# Mutating a minibinder against an Actinomycetes CoA-binding protein

The target was a CoA-binding protein from Actinomycetes, or possibly one domain of it.

Target sequence: MIFSDPASVAVVGASDDPAKWGHWLARGALTGRDRRAVHLVNRGGGSVLSHPTVRSLSELAEAPELVVLAVPAAHVPAVVDEALAVGVRGFVGIPSGIDDRVIGRIREAGARLLGPNCLGVFDAATS

Starting binder: NILEEIKEILKEILKIFEKIGKLFEKIDDLIEEIDKKIGGKKDSEEWKEFKKIHKKAKAKFFESFFGTIEELKIVEKLIKEENQ

Structure prediction before any mutation:
Amino acid sequence: MIFSDPASVAVVGASDDPAKWGHWLARGALTGRDRRAVHLVNRGGGSVLSHPTVRSLSELAEAPELVVLAVPAAHVPAVVDEALAVGVRGFVGIPSGIDDRVIGRIREAGARLLGPNCLGVFDAATS
Amino acid sequence: NILEEIKEILKEILKIFEKIGKLFEKIDDLIEEIDKKIGGKKDSEEWKEFKKIHKKAKAKFFESFFGTIEELKIVEKLIKEENQ
């Protein structure tokens, strides 16, 4: 099941700012980097937690099995569209207020969304 | 079993942390709404200080929340090892 043992995870919205979900979700995902591929996505580029980032999901050679949505709700539609275009089938979301039309697009593509449930999101990201 | 009791207490603590996290999200939305009303005018010193302290409070909250998640994972490992 992609939520319990994904072969690859991308944290979108990874950050060095400890006041942001993306910091802690990236930190948790990196604890599993010996068991799975971990990608950190930050539009600004550079590194997060001394780990290199990509600027977008389209820069990845293969679609990650799981995308962790650690961006504000306003940015979620664009991230979801990009993720679906590269073939992502699993999403975990932190922000509340994700537009119902975006949720519908995930469902129509045959993909799944877990959230908003902070404990469930952490289990998926850090498993 | 004591480890099982600790596990169940940690799960209850994590449910409370989840609710607090949602409340932090609500405050963040209200901060953004106030900042839109200011519209680029200079923030008062009191408003600047509130936002600074709020950011620090969130960072400490996240540290505690993730620390409790780590505790739960350790307890679960210990229970599994004891049952072997």

All structures and outcomes here are computed predictions, with no experiment behind them.

## A59D

The predicted effect of A59D was strongly negative. A59, on the binder's second helix, had rested against P18 in a target loop, and the mutant could not be placed reliably. A charged carboxylate probably sat poorly against the nonpolar proline ring.

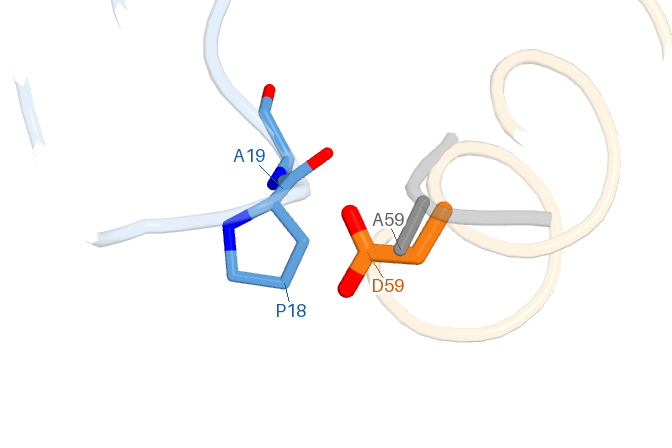
A59D laid onto the earlier pose near target P18 and A19, with the old side chain gray, the new one orange and target residues blue. Each close-up shows one of several predicted models, with close polar atoms joined by dashes; the discussion ignores those that don't recur across predictions.

## F62H

F62H had a negative predicted effect. F62, also on the second helix, had touched the target's A19, K20, W21 and W24, where a loop runs into a helix. Histidine left the binding mode uncertain, perhaps because its ring was too polar for the tryptophans.

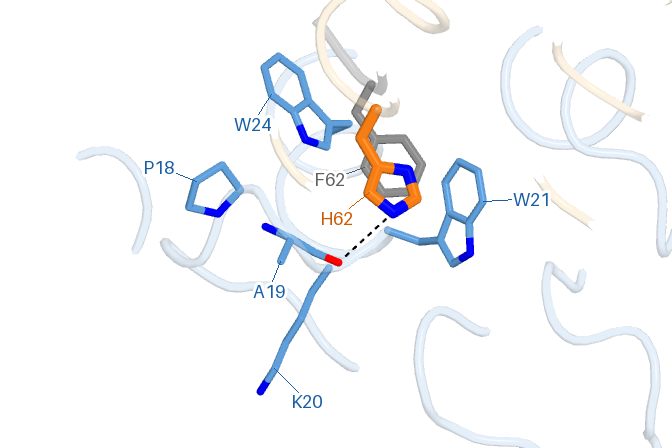
F62H with target P18, A19, K20, W21 and W24.

## E18D

For E18D, on the first helix, the predicted effect was neutral. The shorter acid kept the hydrogen bond to the target's C118 backbone, which may explain the tolerance. It lost contact with target N117, while binder L14 reached target L119. The starting design remained the incumbent.

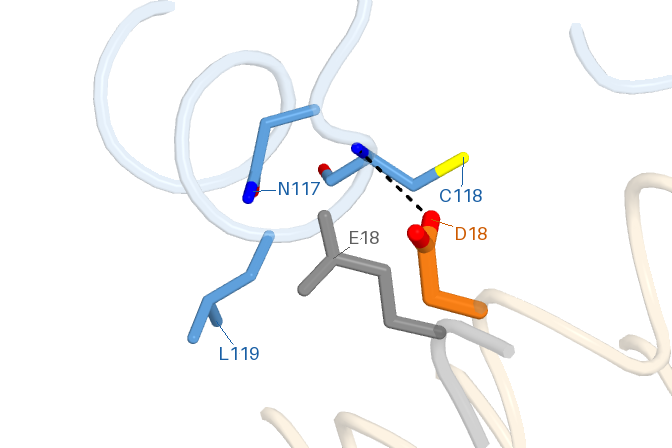
E18D beside target N117, C118 and L119.

## F62T

F62T came out negative in the prediction. No dependable pose emerged, and threonine was likely too small and polar to replace the phenyl ring against the target's W21 and W24.

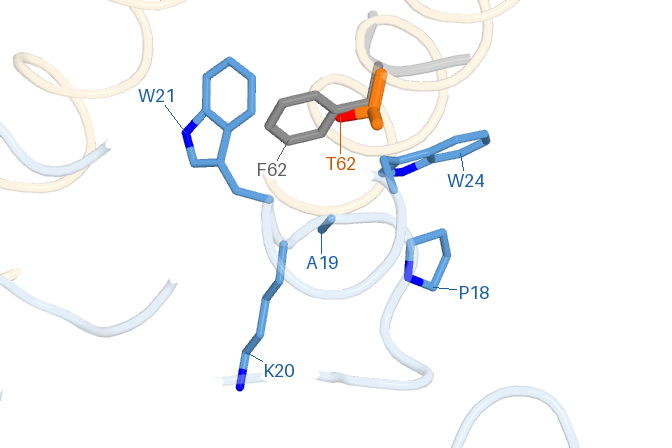
F62T laid onto the earlier pose near target P18 to W21 and W24.

## E25D

The predicted effect of E25D was positive, and this mutant became the incumbent. On the first helix, E25 had hydrogen-bonded to the target's loop residue S96. D25 instead lay against target W21 and hydrogen-bonded to it, suggesting that the shorter side chain put its carboxylate at a better distance from that tryptophan.

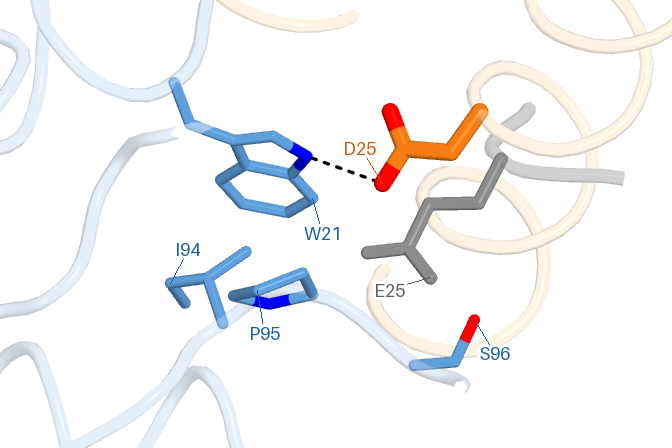
E25D with target W21, I94, P95 and S96.

## F66Y

F66Y was neutral in the prediction and was not kept. On the second helix, F66 had touched the target's W21, W24 and F122. Tyrosine held the last two and traded W21 for R27, while binder K73 moved from target F122 to T126. Keeping a large aromatic ring apparently sufficed.

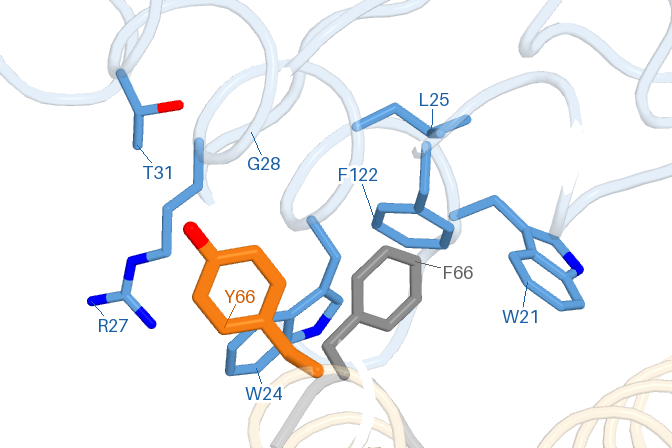
F66Y among target residues including W21, W24, R27 and F122.

## F62N

With F62N, the predicted effect was negative. Phenylalanine's contacts around the target's W21 and W24 gave way to an unresolved pose. An amide needs hydrogen-bond partners, and this largely nonpolar surface probably offered too few.

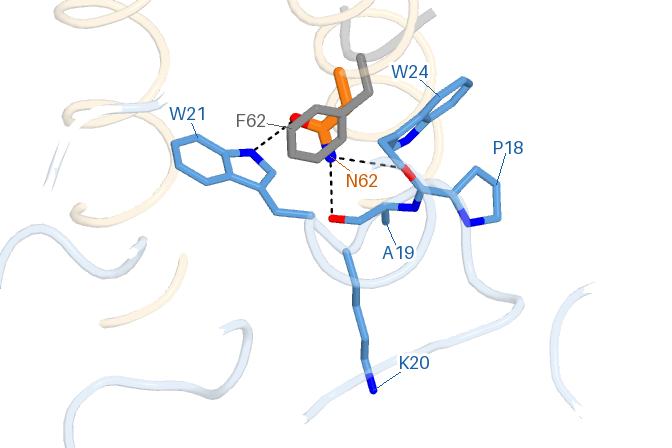
F62N near target P18 to W21 and W24.

## F62G

Removing the side chain with F62G had a strongly negative predicted effect. The binder found no convincing placement. Glycine left nothing to cover the target's tryptophans and may also have loosened the binder's helix.

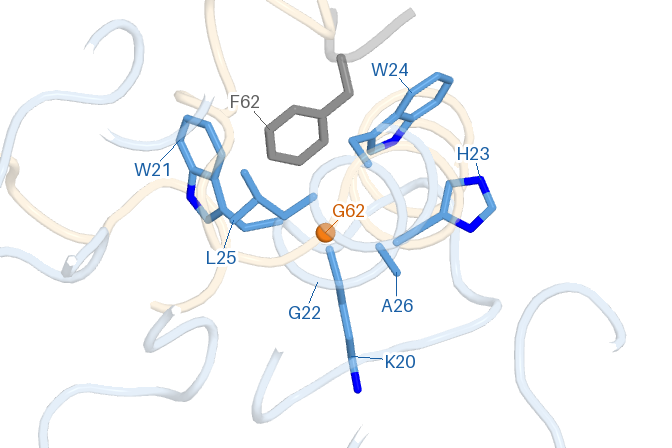
F62G laid onto the earlier pose beside target K20 through A26.

## A59V/F62I

Together, A59V and F62I had a neutral predicted effect, leaving the incumbent in place. V59 kept alanine's contacts with target P18 and A19, while I62 held target W21 and W24 but lost A19 and K20. Binder K22 reached target P95, binder D25 bonded to target S96, and binder E18 stopped nestling against target C118. Nonpolar replacements seemed acceptable, though their separate effects were unknown.

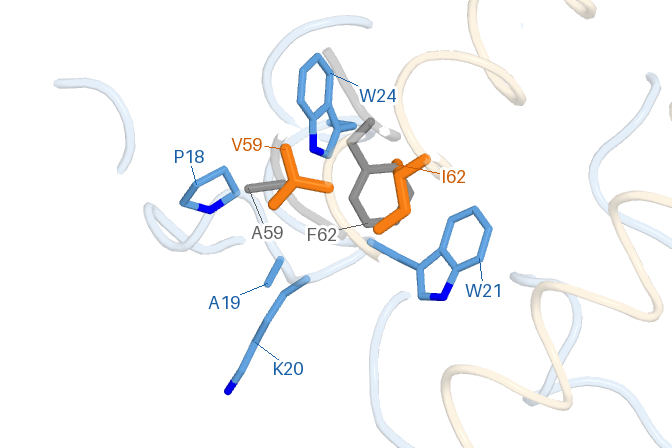
A59V/F62I with target P18 to W21 and W24.

## F66H

The prediction for F66H was strongly negative. F66 had bridged the target's W21, W24 and F122, but with histidine the complex had no trustworthy arrangement. Since tyrosine was tolerated, the smaller, more polar ring was the likely problem.

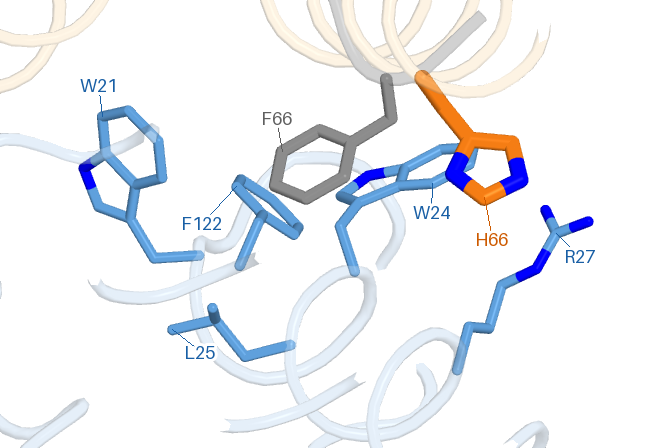
F66H near target W21, W24, L25, R27 and F122.

## F65D

F65D produced a large negative predicted effect. F65, on the second helix, had leaned on the target's W21 and C118, and the mutant's position could not be settled. Aspartate presumably removed hydrophobic contact while bringing a charge into a nonpolar spot.

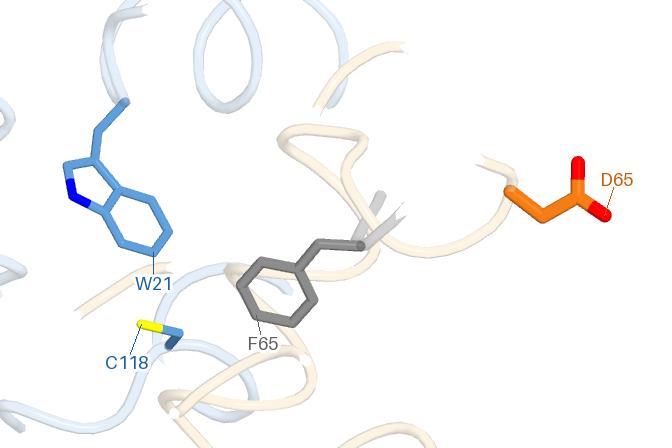
F65D laid onto the earlier pose by target W21 and C118.

## K11L/E63K

The pair K11L/E63K had a positive predicted effect, and both mutations joined E25D in the incumbent. On the first helix, K11 had lacked a steady partner, and L11 only grazed target L119. On the second, K63 lay against target W24 as glutamate had. Binder K22 also met target P95, and binder D25 gained a hydrogen bond to target S96. Lysine can interact favorably with an aromatic ring, but neither mutation could be credited alone.

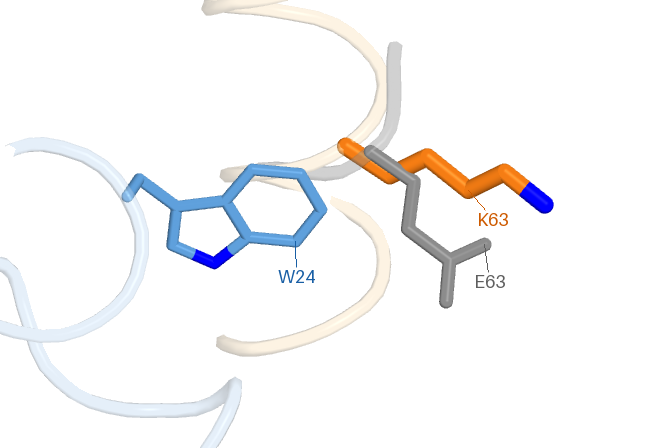
E63K beside target W24.

## F62L

F62L was positive in the prediction and was carried forward. Leucine preserved phenylalanine's contacts with target A19, K20, W21 and W24. Binder D25 now rested against target W21, and binder L72 reached target F122. The position evidently needed hydrophobic bulk rather than aromaticity, and the more compact leucine may have let neighboring residues settle closer.

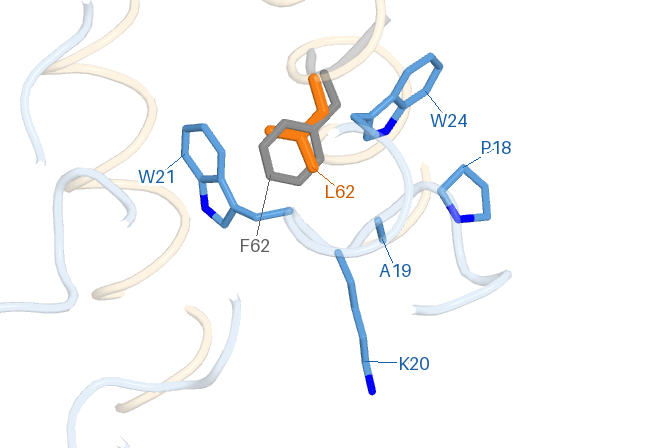
F62L with target P18 to W21 and W24.

## E18D/F66I

The predicted effect of E18D/F66I was strongly negative. In the incumbent, F66 had spanned target W21, W24, L25, V121 and A125, whereas I66 reached only W24 and F122. D18 kept its bond to the target's C118 backbone but lost P95. Binder D25 and L72 also lost packing, which new salt bridges from binder E70 and K73 to target R27 and D123 did not offset. E18D had been neutral on an earlier background, making F66I the likelier, though unproven, cause.

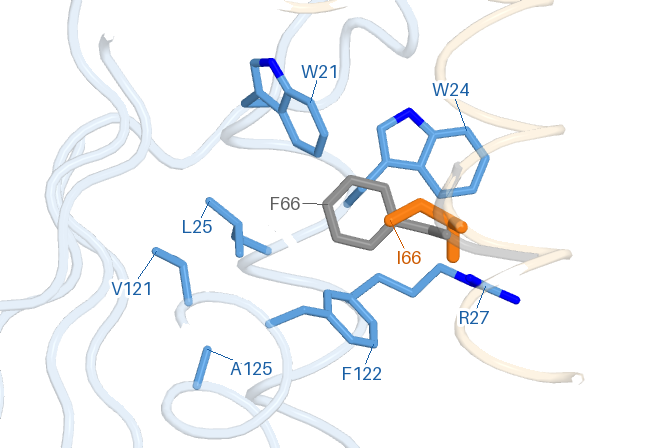
F66I among target W21, W24, L25, R27, V121, F122 and A125.

## F61I

For F61I, the predicted effect was negative. Neither side chain at this second-helix position touched the target steadily, yet the pose shifted. Binder E18 and K22 slid off target P95, and binder D25 lost packing against target W21. E18 gained contact with target C118, and K22 bonded to target I94 and S96. Direct contacts did not explain the result, though F61 may have supported the binder's fold.

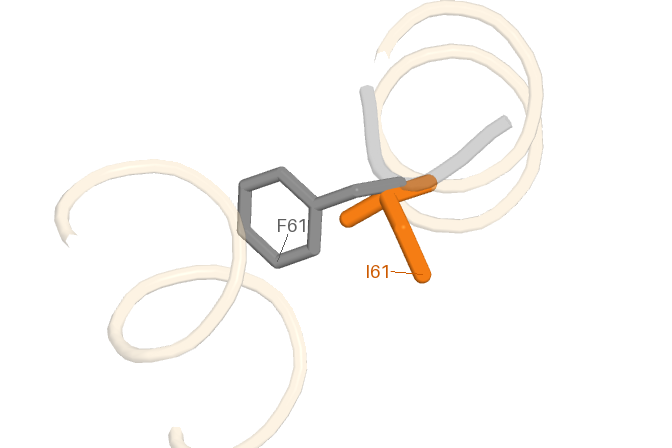
F61I, with no target residue close enough to draw.

## D25Q

D25Q had a strongly negative predicted effect. Aspartate had touched and hydrogen-bonded to both W21 and S96 of the target, while glutamine kept only the bond to W21 and the packing against S96. Binder E18 swapped target N117 for C118, and binder L72 left target F122. Given glutamate's earlier showing, a short side chain seemed to fit best, and losing the charge may have added to the cost.

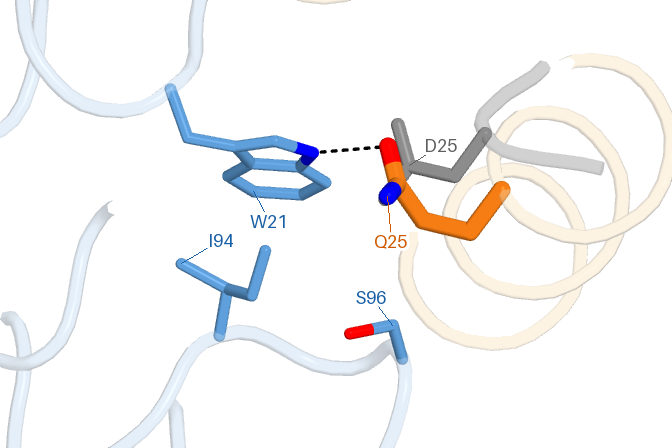
D25Q with target W21, I94 and S96.

## E18K

Reversing the charge with E18K was negative in the prediction. Lysine still touched target P95 but lost N117 and the hydrogen bond to the C118 backbone. Binder L72 lost target F122, while binder K73 gained target D123. Either acid could accept a bond from a backbone NH, which lysine's amine cannot, and that probably mattered.

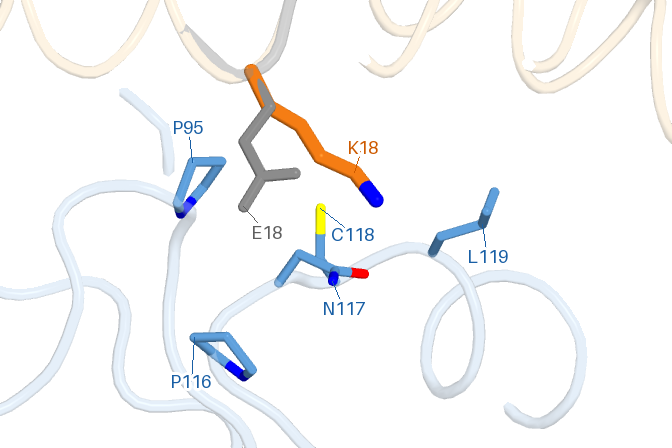
E18K near target P95 and P116 to L119.

## F66L

The predicted effect of F66L was large and negative. Leucine touched only target W24 and F122, giving up W21, L25, V121 and A125. Binder A59 and L72 also lost target A19 and F122, respectively. Hydrophobicity alone appeared insufficient here, since spanning the two target helices seemed to take a broad ring.

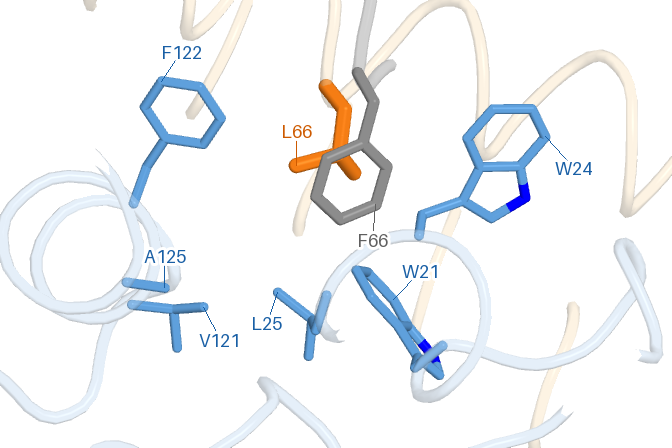
F66L among target W21, W24, L25, V121, F122 and A125.

## The final design

The best design carried K11L/E25D/F62L/E63K. Its interface was confidently modelled, and the combined predicted effect relative to the start was strongly positive.

Final binder: NILEEIKEILLEILKIFEKIGKLFDKIDDLIEEIDKKIGGKKDSEEWKEFKKIHKKAKAKFLKSFFGTIEELKIVEKLIKEENQ

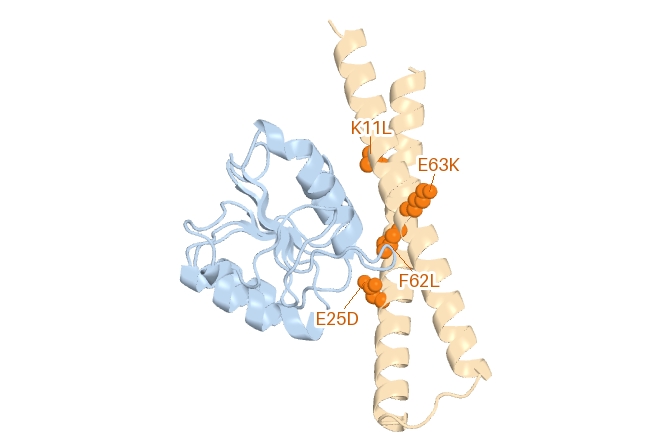
The final complex, with the target pale blue, the binder pale orange and the mutated side chains as orange spheres.

## What this target wants

The predictions favored a hydrophobic second helix covering the target's W21, W24 and the helix around F122. Binder position 62 did best with leucine, while histidine, threonine, asparagine and glycine were disfavored. Position 66 needed a large aromatic, phenylalanine or tyrosine, rather than histidine or leucine. Positions 59 and 65 favored their nonpolar alanine and phenylalanine over aspartate. Binder I69 and L72 extended the interface to target F122, and binder K55 formed a salt bridge with target D17, though none was mutated.

On the first helix, the predictions favored an acid at 18, bonded to the target's C118 backbone, and aspartate at 25, linking target W21 and S96. They argued against lysine at 18 and glutamine at 25. Binder L11 and K63 were supported only as a pair, and binder F61 was worth keeping despite having no steady contact with the target.